# Fitting a helical minibinder to a DUF433 protein

How can a binder cover an oily patch while accommodating the charged side chains and polar backbone around it? That is the problem posed by this site on a DUF433 domain-containing protein from the Bacteroidota/Chlorobiota group.

Target sequence: MINDYIEVNPRKLGGTPVFRETRIPVYVLFDYLEEGYTVEAFLDQYDIDPDLVYGFMRALRGTFVTEEEIQA

Starting 81-residue minibinder: SLRKEMKDLFDAFLDLYEKNPEDRKIIQKYLTRFLRAAFGVAIIFMFSGGKNKEEYARIVLEAMKEDYKELKKEIKEEEKQ

Structure prediction before any mutation:
């Protein structure tokens, strides 16, 4: 579940989704990737647990992948 | 199903990425647009009581199919001209 990796808190950045225990908005990752950078480059620039970012990406992909695909 | 259609489309973008190394920057841009849209759908499903969640996701899927067609056109034009 993506909720395990991100939080939406009205008292933090007006409810902007951020990576848990950070103030780093999820959209910053997307901006980074859209410009052609890697996830690794994003992780080098921001002090954030890599497991949060990779877990988020897996959970997001899992929204559209069957359990058969995940287990393979 | 809608999940399968979204997965198949995502895999199609990834296939283009793997097979067209000279175009990876533009392909990554489109893939990122797909991921943003998927995130929006996931947020609606998780934090909204929206009554038309499936219809909303279908609208997003159709928009991403159009993005796929546009990406294919851009790759083709670059190769030819």
């Amino acid at each position: 579940m993506i909720n395990d990796y991100i939080e939406v808190n009205p008292r933090k950045l007006g409810g902007t989704p951020v990576f848990r225990e950070t103030r780093i908005p999820v959209y910053v990752l997307f901006d980074y990737l859209e410009e052609g950078y890697t996830v690794e480059a994003f992780l080098d620039q921001y002090d954030i647990d890599p497991d949060l970012v990779y877990g988020f990406m897996r959970a997001l992909r899992g929204t559209f992948v069957t359990e058969e695909e995940i287990q393979a | 199903s809608l999940r399968k259609e979204m997965k198949d489309l995502f895999d199609a973008f990834l296939d283009l990425y793997e097979k067209n190394p000279e175009d990876r920057k533009i392909i990554q841009k489109y893939l990122t647009r797909f991921l943003r849209a998927a995130f929006g759908v996931a947020i609606i499903f998780m934090f909204s009581g929206g009554k038309n969640k499936e219809e909303y996701a279908r609208i997003v899927l159709e928009a991403m199919k159009e993005d796929y067609k546009e990406l294919k056109k851009e790759i083709k034009e670059e190769e030819k001209q």

All structures and binding effects here are computed, not measured. Each candidate makes substitutions in the reference, the best binder so far, and is compared with it.

## R36Y/M46Q

On binder helix 2, Arg36 forms salt bridges with target Asp31 and Glu34 and hydrogen-bonds to Phe30's backbone. Binder Met46 touches target Ile2 and Asn3. What verdict would you give R36Y/M46Q?

Prediction: Strongly unfavourable; binding drops sharply. No reliable pose emerges. Losing the positive charge may contribute, but neither substitution is isolated.

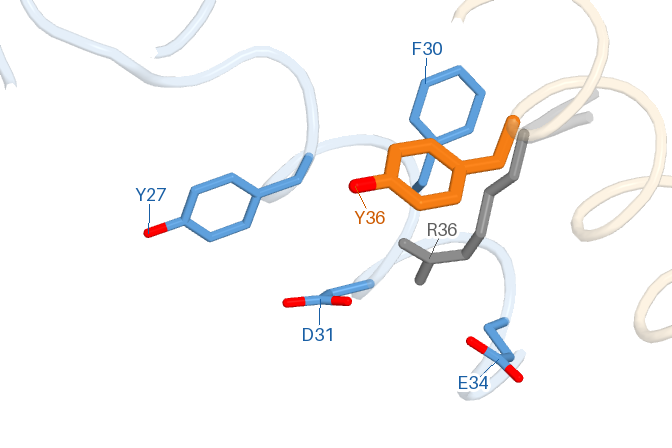
R36Y beside target Tyr27, Phe30, Asp31 and Glu34, with the old side chain gray, the new orange and target residues blue. Dashes in these pictures mark polar contacts in a single prediction; the text goes by what most predictions agree on, which may be fewer bonds.

## R36N/F39Y

Near the salt-bridging Arg36, binder Phe39 fills a hydrophobic target pocket that includes Val26, Phe30, Phe56 and Leu60. Would R36N/F39Y be a gain or a loss?

Prediction: A loss. The pose is uncertain; lost charge or a buried hydroxyl could be responsible.

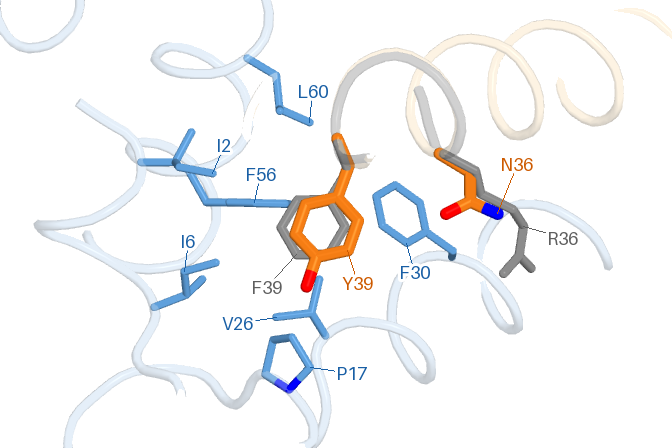
R36N/F39Y with target Ile2, Ile6, Pro17, Val26, Phe30, Phe56 and Leu60.

## Q28A

Gln28, on binder helix 2, hydrogen-bonds to the backbone of target Leu33 and Tyr37. With alanine, is binding increased, decreased or unchanged?

Prediction: Decreased. The candidate cannot be placed reliably, plausibly because a methyl group cannot supply those bonds.

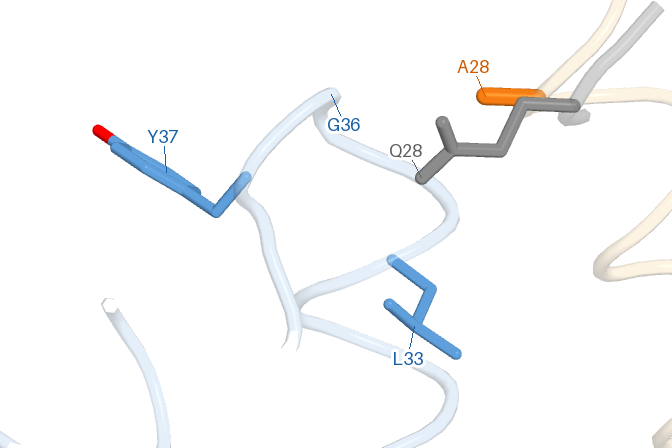
Q28A beside target Leu33, Gly36 and Tyr37.

## D67N

Asp67, on binder helix 3, makes no lasting target contact. What does asparagine do to affinity?

Prediction: Raises it, making this the reference. Binder Phe10 gains target Phe64, while binder Leu35 loses target Phe30. These distant shifts do not clearly explain the improvement.

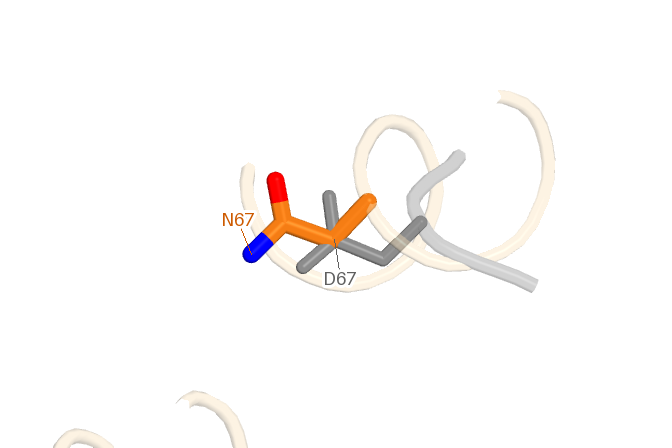
D67N, with no target residue near enough to draw.

## Q28A/F34H

Binder Gln28 holds the target backbone, and binder Phe34 rests against target Phe64. What is your verdict on Q28A/F34H?

Prediction: Very unfavourable; binding falls steeply. No dependable pose appears. Q28A already hurt alone, and the more polar histidine may add to the cost.

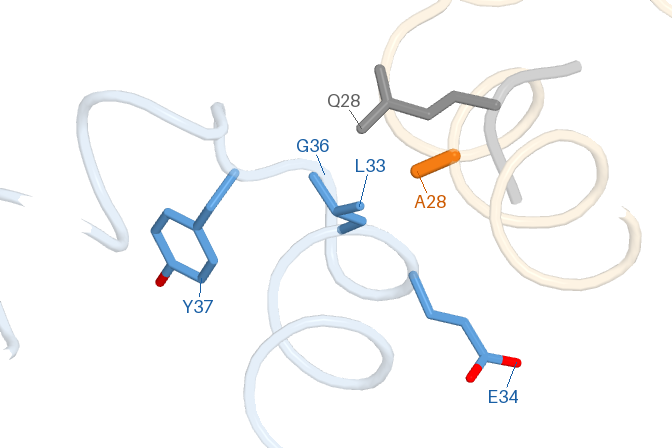
Q28A with target Leu33, Glu34, Gly36 and Tyr37.

## F39L

Binder Phe39 spans the target's hydrophobic pocket. Is the smaller leucine a gain or a loss?

Prediction: A loss. Leucine retains target Val26, Phe30 and Phe56 but misses Ile2, Ile6, Pro17 and Leu60, suggesting that it underfills the pocket.

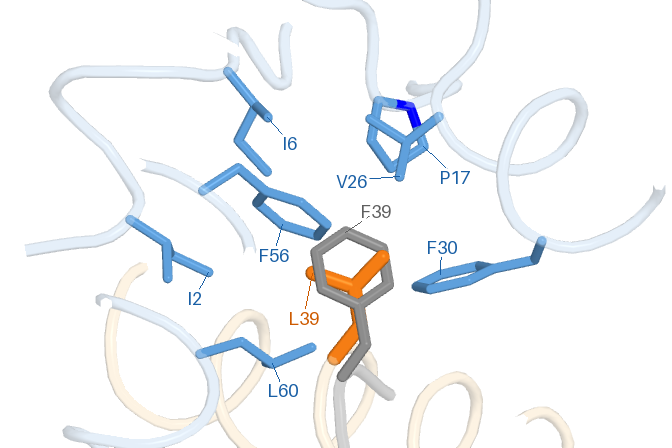
F39L amid target Ile2, Ile6, Pro17, Val26, Phe30, Phe56 and Leu60.

## M6L

Met6, on binder helix 1, leans on target Phe64. How would you classify leucine's effect on binding?

Prediction: Essentially unchanged, so the reference stays. Leucine meets the same ring, which apparently accepts either nonpolar partner.

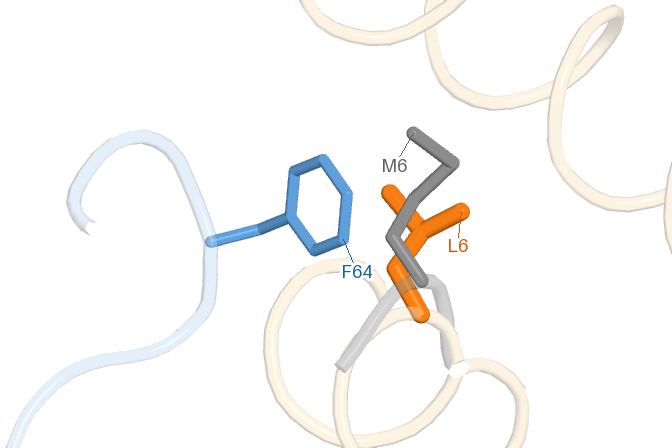
M6L beside target Phe64.

## A38V/F47H

On binder helix 2, Ala38 touches target Phe64, and Phe47 touches target Val8. What does A38V/F47H do to affinity?

Prediction: Leaves it about the same; neither substitution is kept. Valine adds target Leu60 and Thr63, but histidine loses Val8 and binder Phe34 loses target Phe64. These effects may cancel.

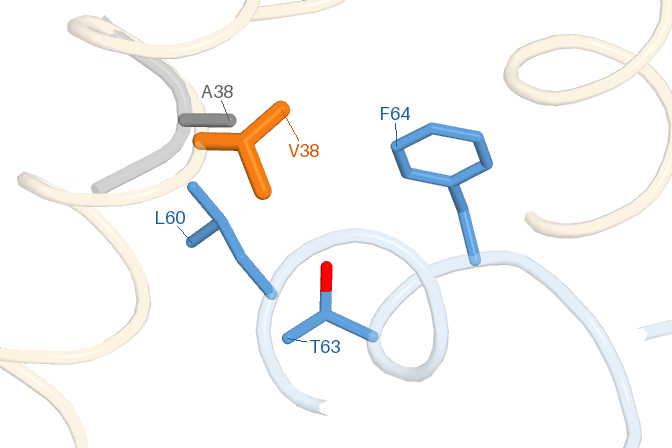
A38V with target Leu60, Thr63 and Phe64.

## F10Y/T32A

Phe10, on binder helix 1, contacts target Arg61 and Phe64; Thr32, on helix 2, contacts target Phe30, Leu33 and Glu34. Is F10Y/T32A a gain or a loss?

Prediction: A gain, and the new reference. Tyrosine keeps both partners, while alanine gives up Phe30. Binder Leu35 regains that ring, and binder Arg33 settles against target Glu34. The helix may sit better, though either substitution could be responsible.

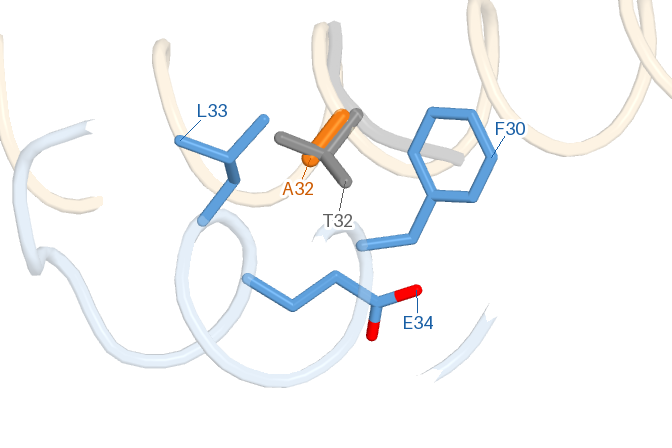
T32A beside target Phe30, Leu33 and Glu34.

## Q28S

Binder Gln28 still bonds to the backbone of target Leu33 and Tyr37. With serine, also polar, is binding increased, decreased or unchanged?

Prediction: Greatly decreased. Serine touches Leu33 but makes neither bond, probably for lack of reach. Salt bridges elsewhere also rearrange, with binder Lys7 leaving target Glu69 and nearing the like-charged Arg61.

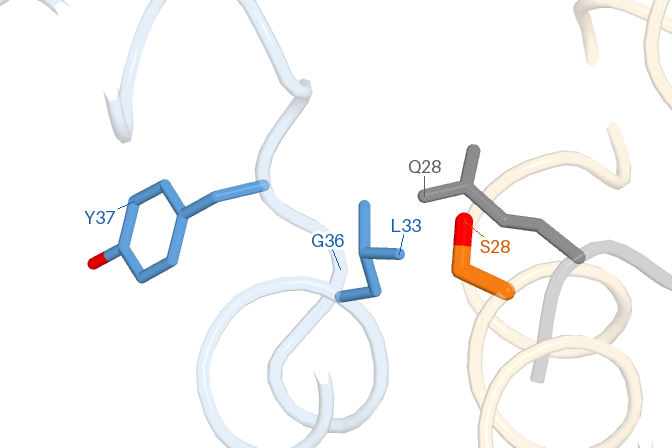
Q28S beside target Leu33, Gly36 and Tyr37.

## F39V/A42T

Binder Phe39 fills the pocket; Ala42, a turn along, grazes target Ile2 and Thr63. What does F39V/A42T do to affinity?

Prediction: Lowers it. Threonine engages Ile2, but valine loses target Ile6, Pro17 and Val26, again suggesting an underfilled pocket.

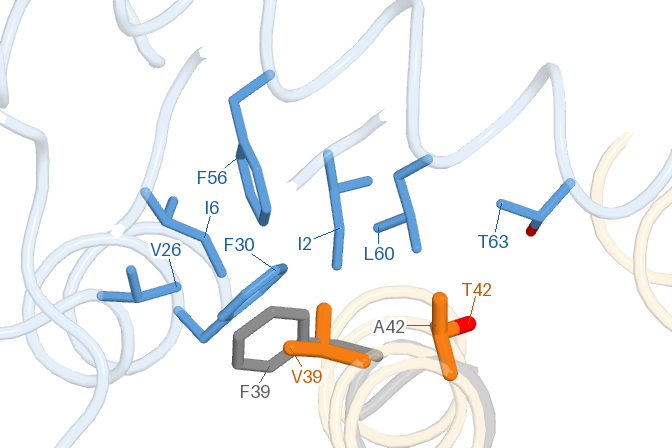
F39V/A42T with target Ile2, Ile6, Val26, Phe30, Phe56, Leu60 and Thr63.

## Y10L/R33Y

Binder Tyr10 lies against target Arg61 and Phe64, and binder Arg33 salt-bridges target Glu34. What verdict does Y10L/R33Y deserve?

Prediction: Strongly unfavourable; binding is much weaker. Leucine loses Phe64, and tyrosine touches Glu34 without pairing charges. Either loss could matter.

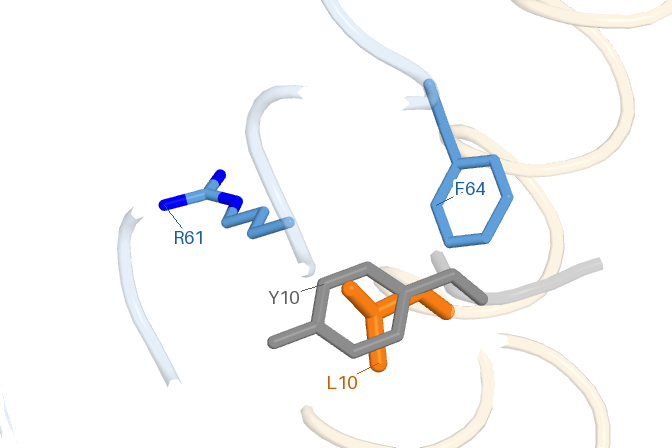
Y10L beside target Arg61 and Phe64.

## F34L/R36H

Binder Phe34 meets target Phe64, while binder Arg36 pairs with target Asp31 and Glu34. Would F34L/R36H be a gain or a loss?

Prediction: A loss. Leucine finds no steady partner. Histidine, short and mostly neutral, touches target Phe30 without forming salt bridges. Both may contribute.

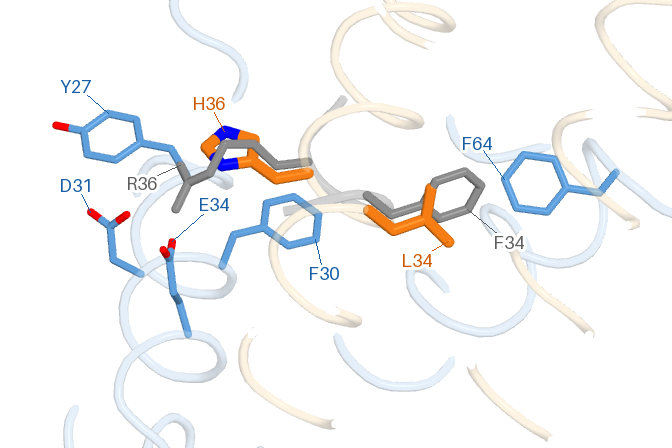
F34L/R36H with target Tyr27, Phe30, Asp31, Glu34 and Phe64.

## D11F/R33K

Asp11, on binder helix 1, has no consistent target contact; binder Arg33 pairs with target Glu34. How would you classify binding after D11F/R33K?

Prediction: Increased, and this becomes the reference. Lysine preserves the salt bridge, while binder Phe11 and Tyr10 both reach target Val65. Extra nonpolar burial is a plausible cause, though neither substitution is tested alone.

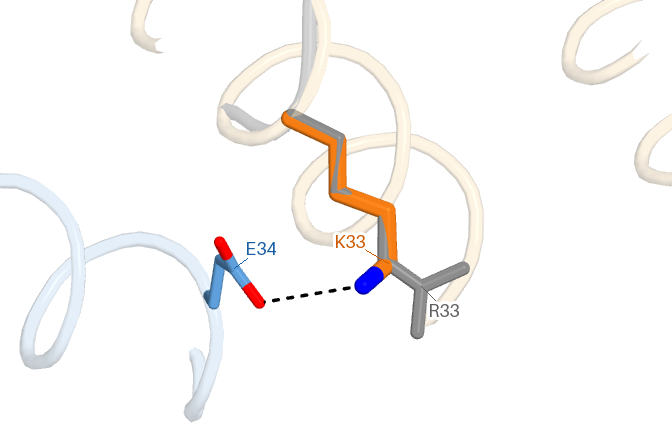
R33K beside target Glu34.

## R3A/R36K

Arg3, on binder helix 1, rests on target Phe64; binder Arg36 bridges target Asp31 and Glu34. What does R3A/R36K do to affinity?

Prediction: Lowers it greatly. Alanine only brushes Phe64, yet lysine keeps both bridges and adds target Tyr27. Lost packing or altered charge geometry may matter, but the contacts hardly explain so large a drop.

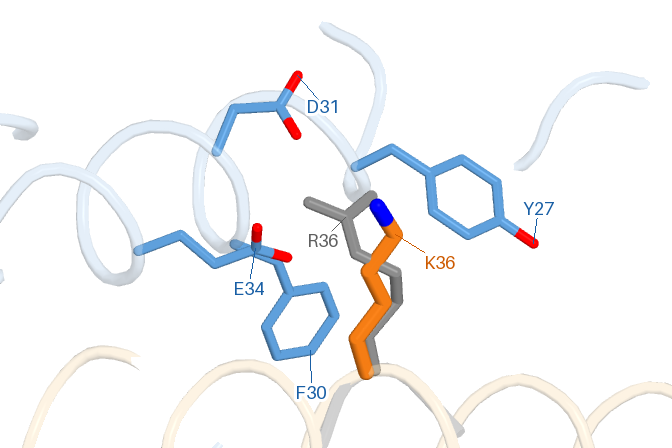
R36K with target Tyr27, Phe30, Asp31 and Glu34.

## L35I/F39Y

Binder Leu35 and Phe39 both contact target Phe30 and Leu60 at the pocket. What is your verdict on L35I/F39Y?

Prediction: Very unfavourable; binding falls sharply. Isoleucine loses Leu60, and tyrosine loses target Ile6. Branching near the backbone or a hydroxyl in oily surroundings may spoil the fit.

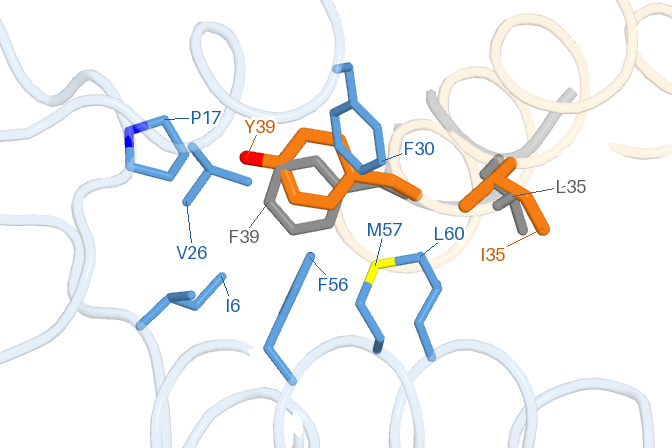
L35I/F39Y amid target Ile6, Pro17, Val26, Phe30, Phe56, Met57 and Leu60.

## A42H

Binder Ala42 scarcely reaches target Ile2 and Thr63. Is the larger histidine a gain or a loss?

Prediction: A loss. Histidine contacts Ile2, but binder Met46 loses target Ile2 and Asn3, and binder Tyr10 loses target Val65. The ring may crowd out better packing.

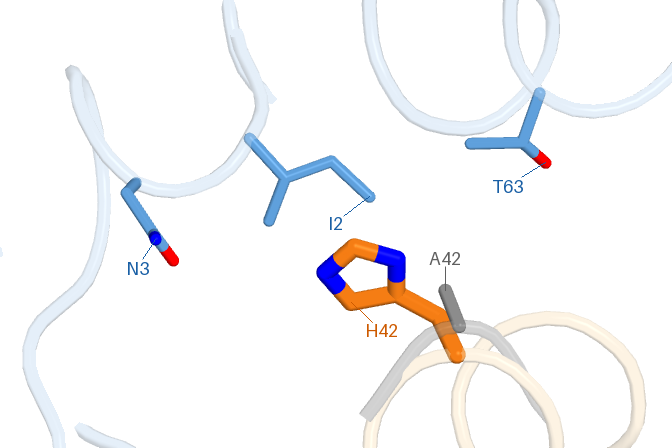
A42H beside target Ile2, Asn3 and Thr63.

## A32L/F47I

Binder Ala32 sits against target Leu33 and Glu34, and binder Phe47 against target Val8. With A32L/F47I, is binding increased, decreased or unchanged?

Prediction: Greatly decreased. Leucine may be too bulky here, but with no trustworthy pose and a second substitution, that remains conjecture.

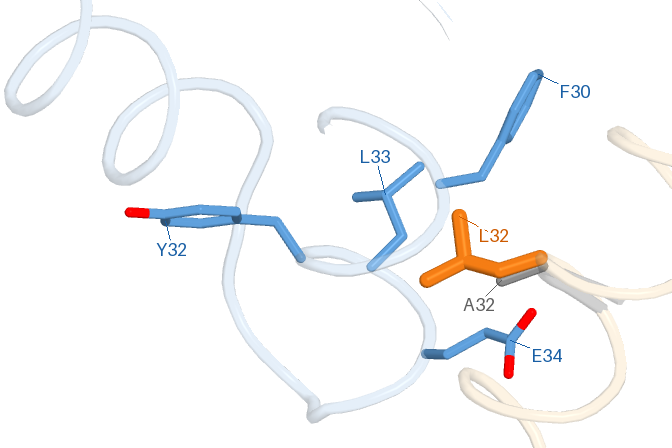
A32L, overlaid on the reference's pose, with target Phe30, Tyr32, Leu33 and Glu34.

## The resulting design

The best design carries D67N, F10Y/T32A and D11F/R33K. Its predicted binding is far better than the starting design's, with a confidently modelled interface.

Final sequence: SLRKEMKDLYFAFLDLYEKNPEDRKIIQKYLAKFLRAAFGVAIIFMFSGGKNKEEYARIVLEAMKENYKELKKEIKEEEKQ

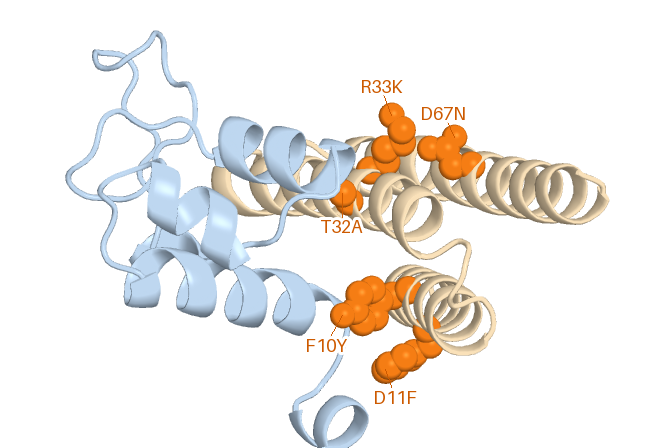
The final complex, with the target pale blue, the binder pale orange and substituted side chains as orange spheres.

## What this target wants

On binder helix 2, the predictions favour phenylalanine at 39 to fill the pocket and glutamine at 28 to reach the target backbone. Paired substitutions, which are weaker evidence, support Leu35 beside the pocket, Phe34 against target Phe64, a small residue at 32, and Arg36 plus a positive residue at 33 facing the target's acidic edge.

On binder helix 1, they favour covering target Phe64 and Val65, with methionine or leucine at 6 and, judging from pairs, Arg3 and aromatic rings at 10 and 11. Away from the interface, asparagine is preferred to aspartate at 67.

They discourage shortening binder residues 28 or 39 and placing histidine at 42. Every candidate that replaces Arg36 or introduces Tyr39 also fares worse, though always alongside another substitution.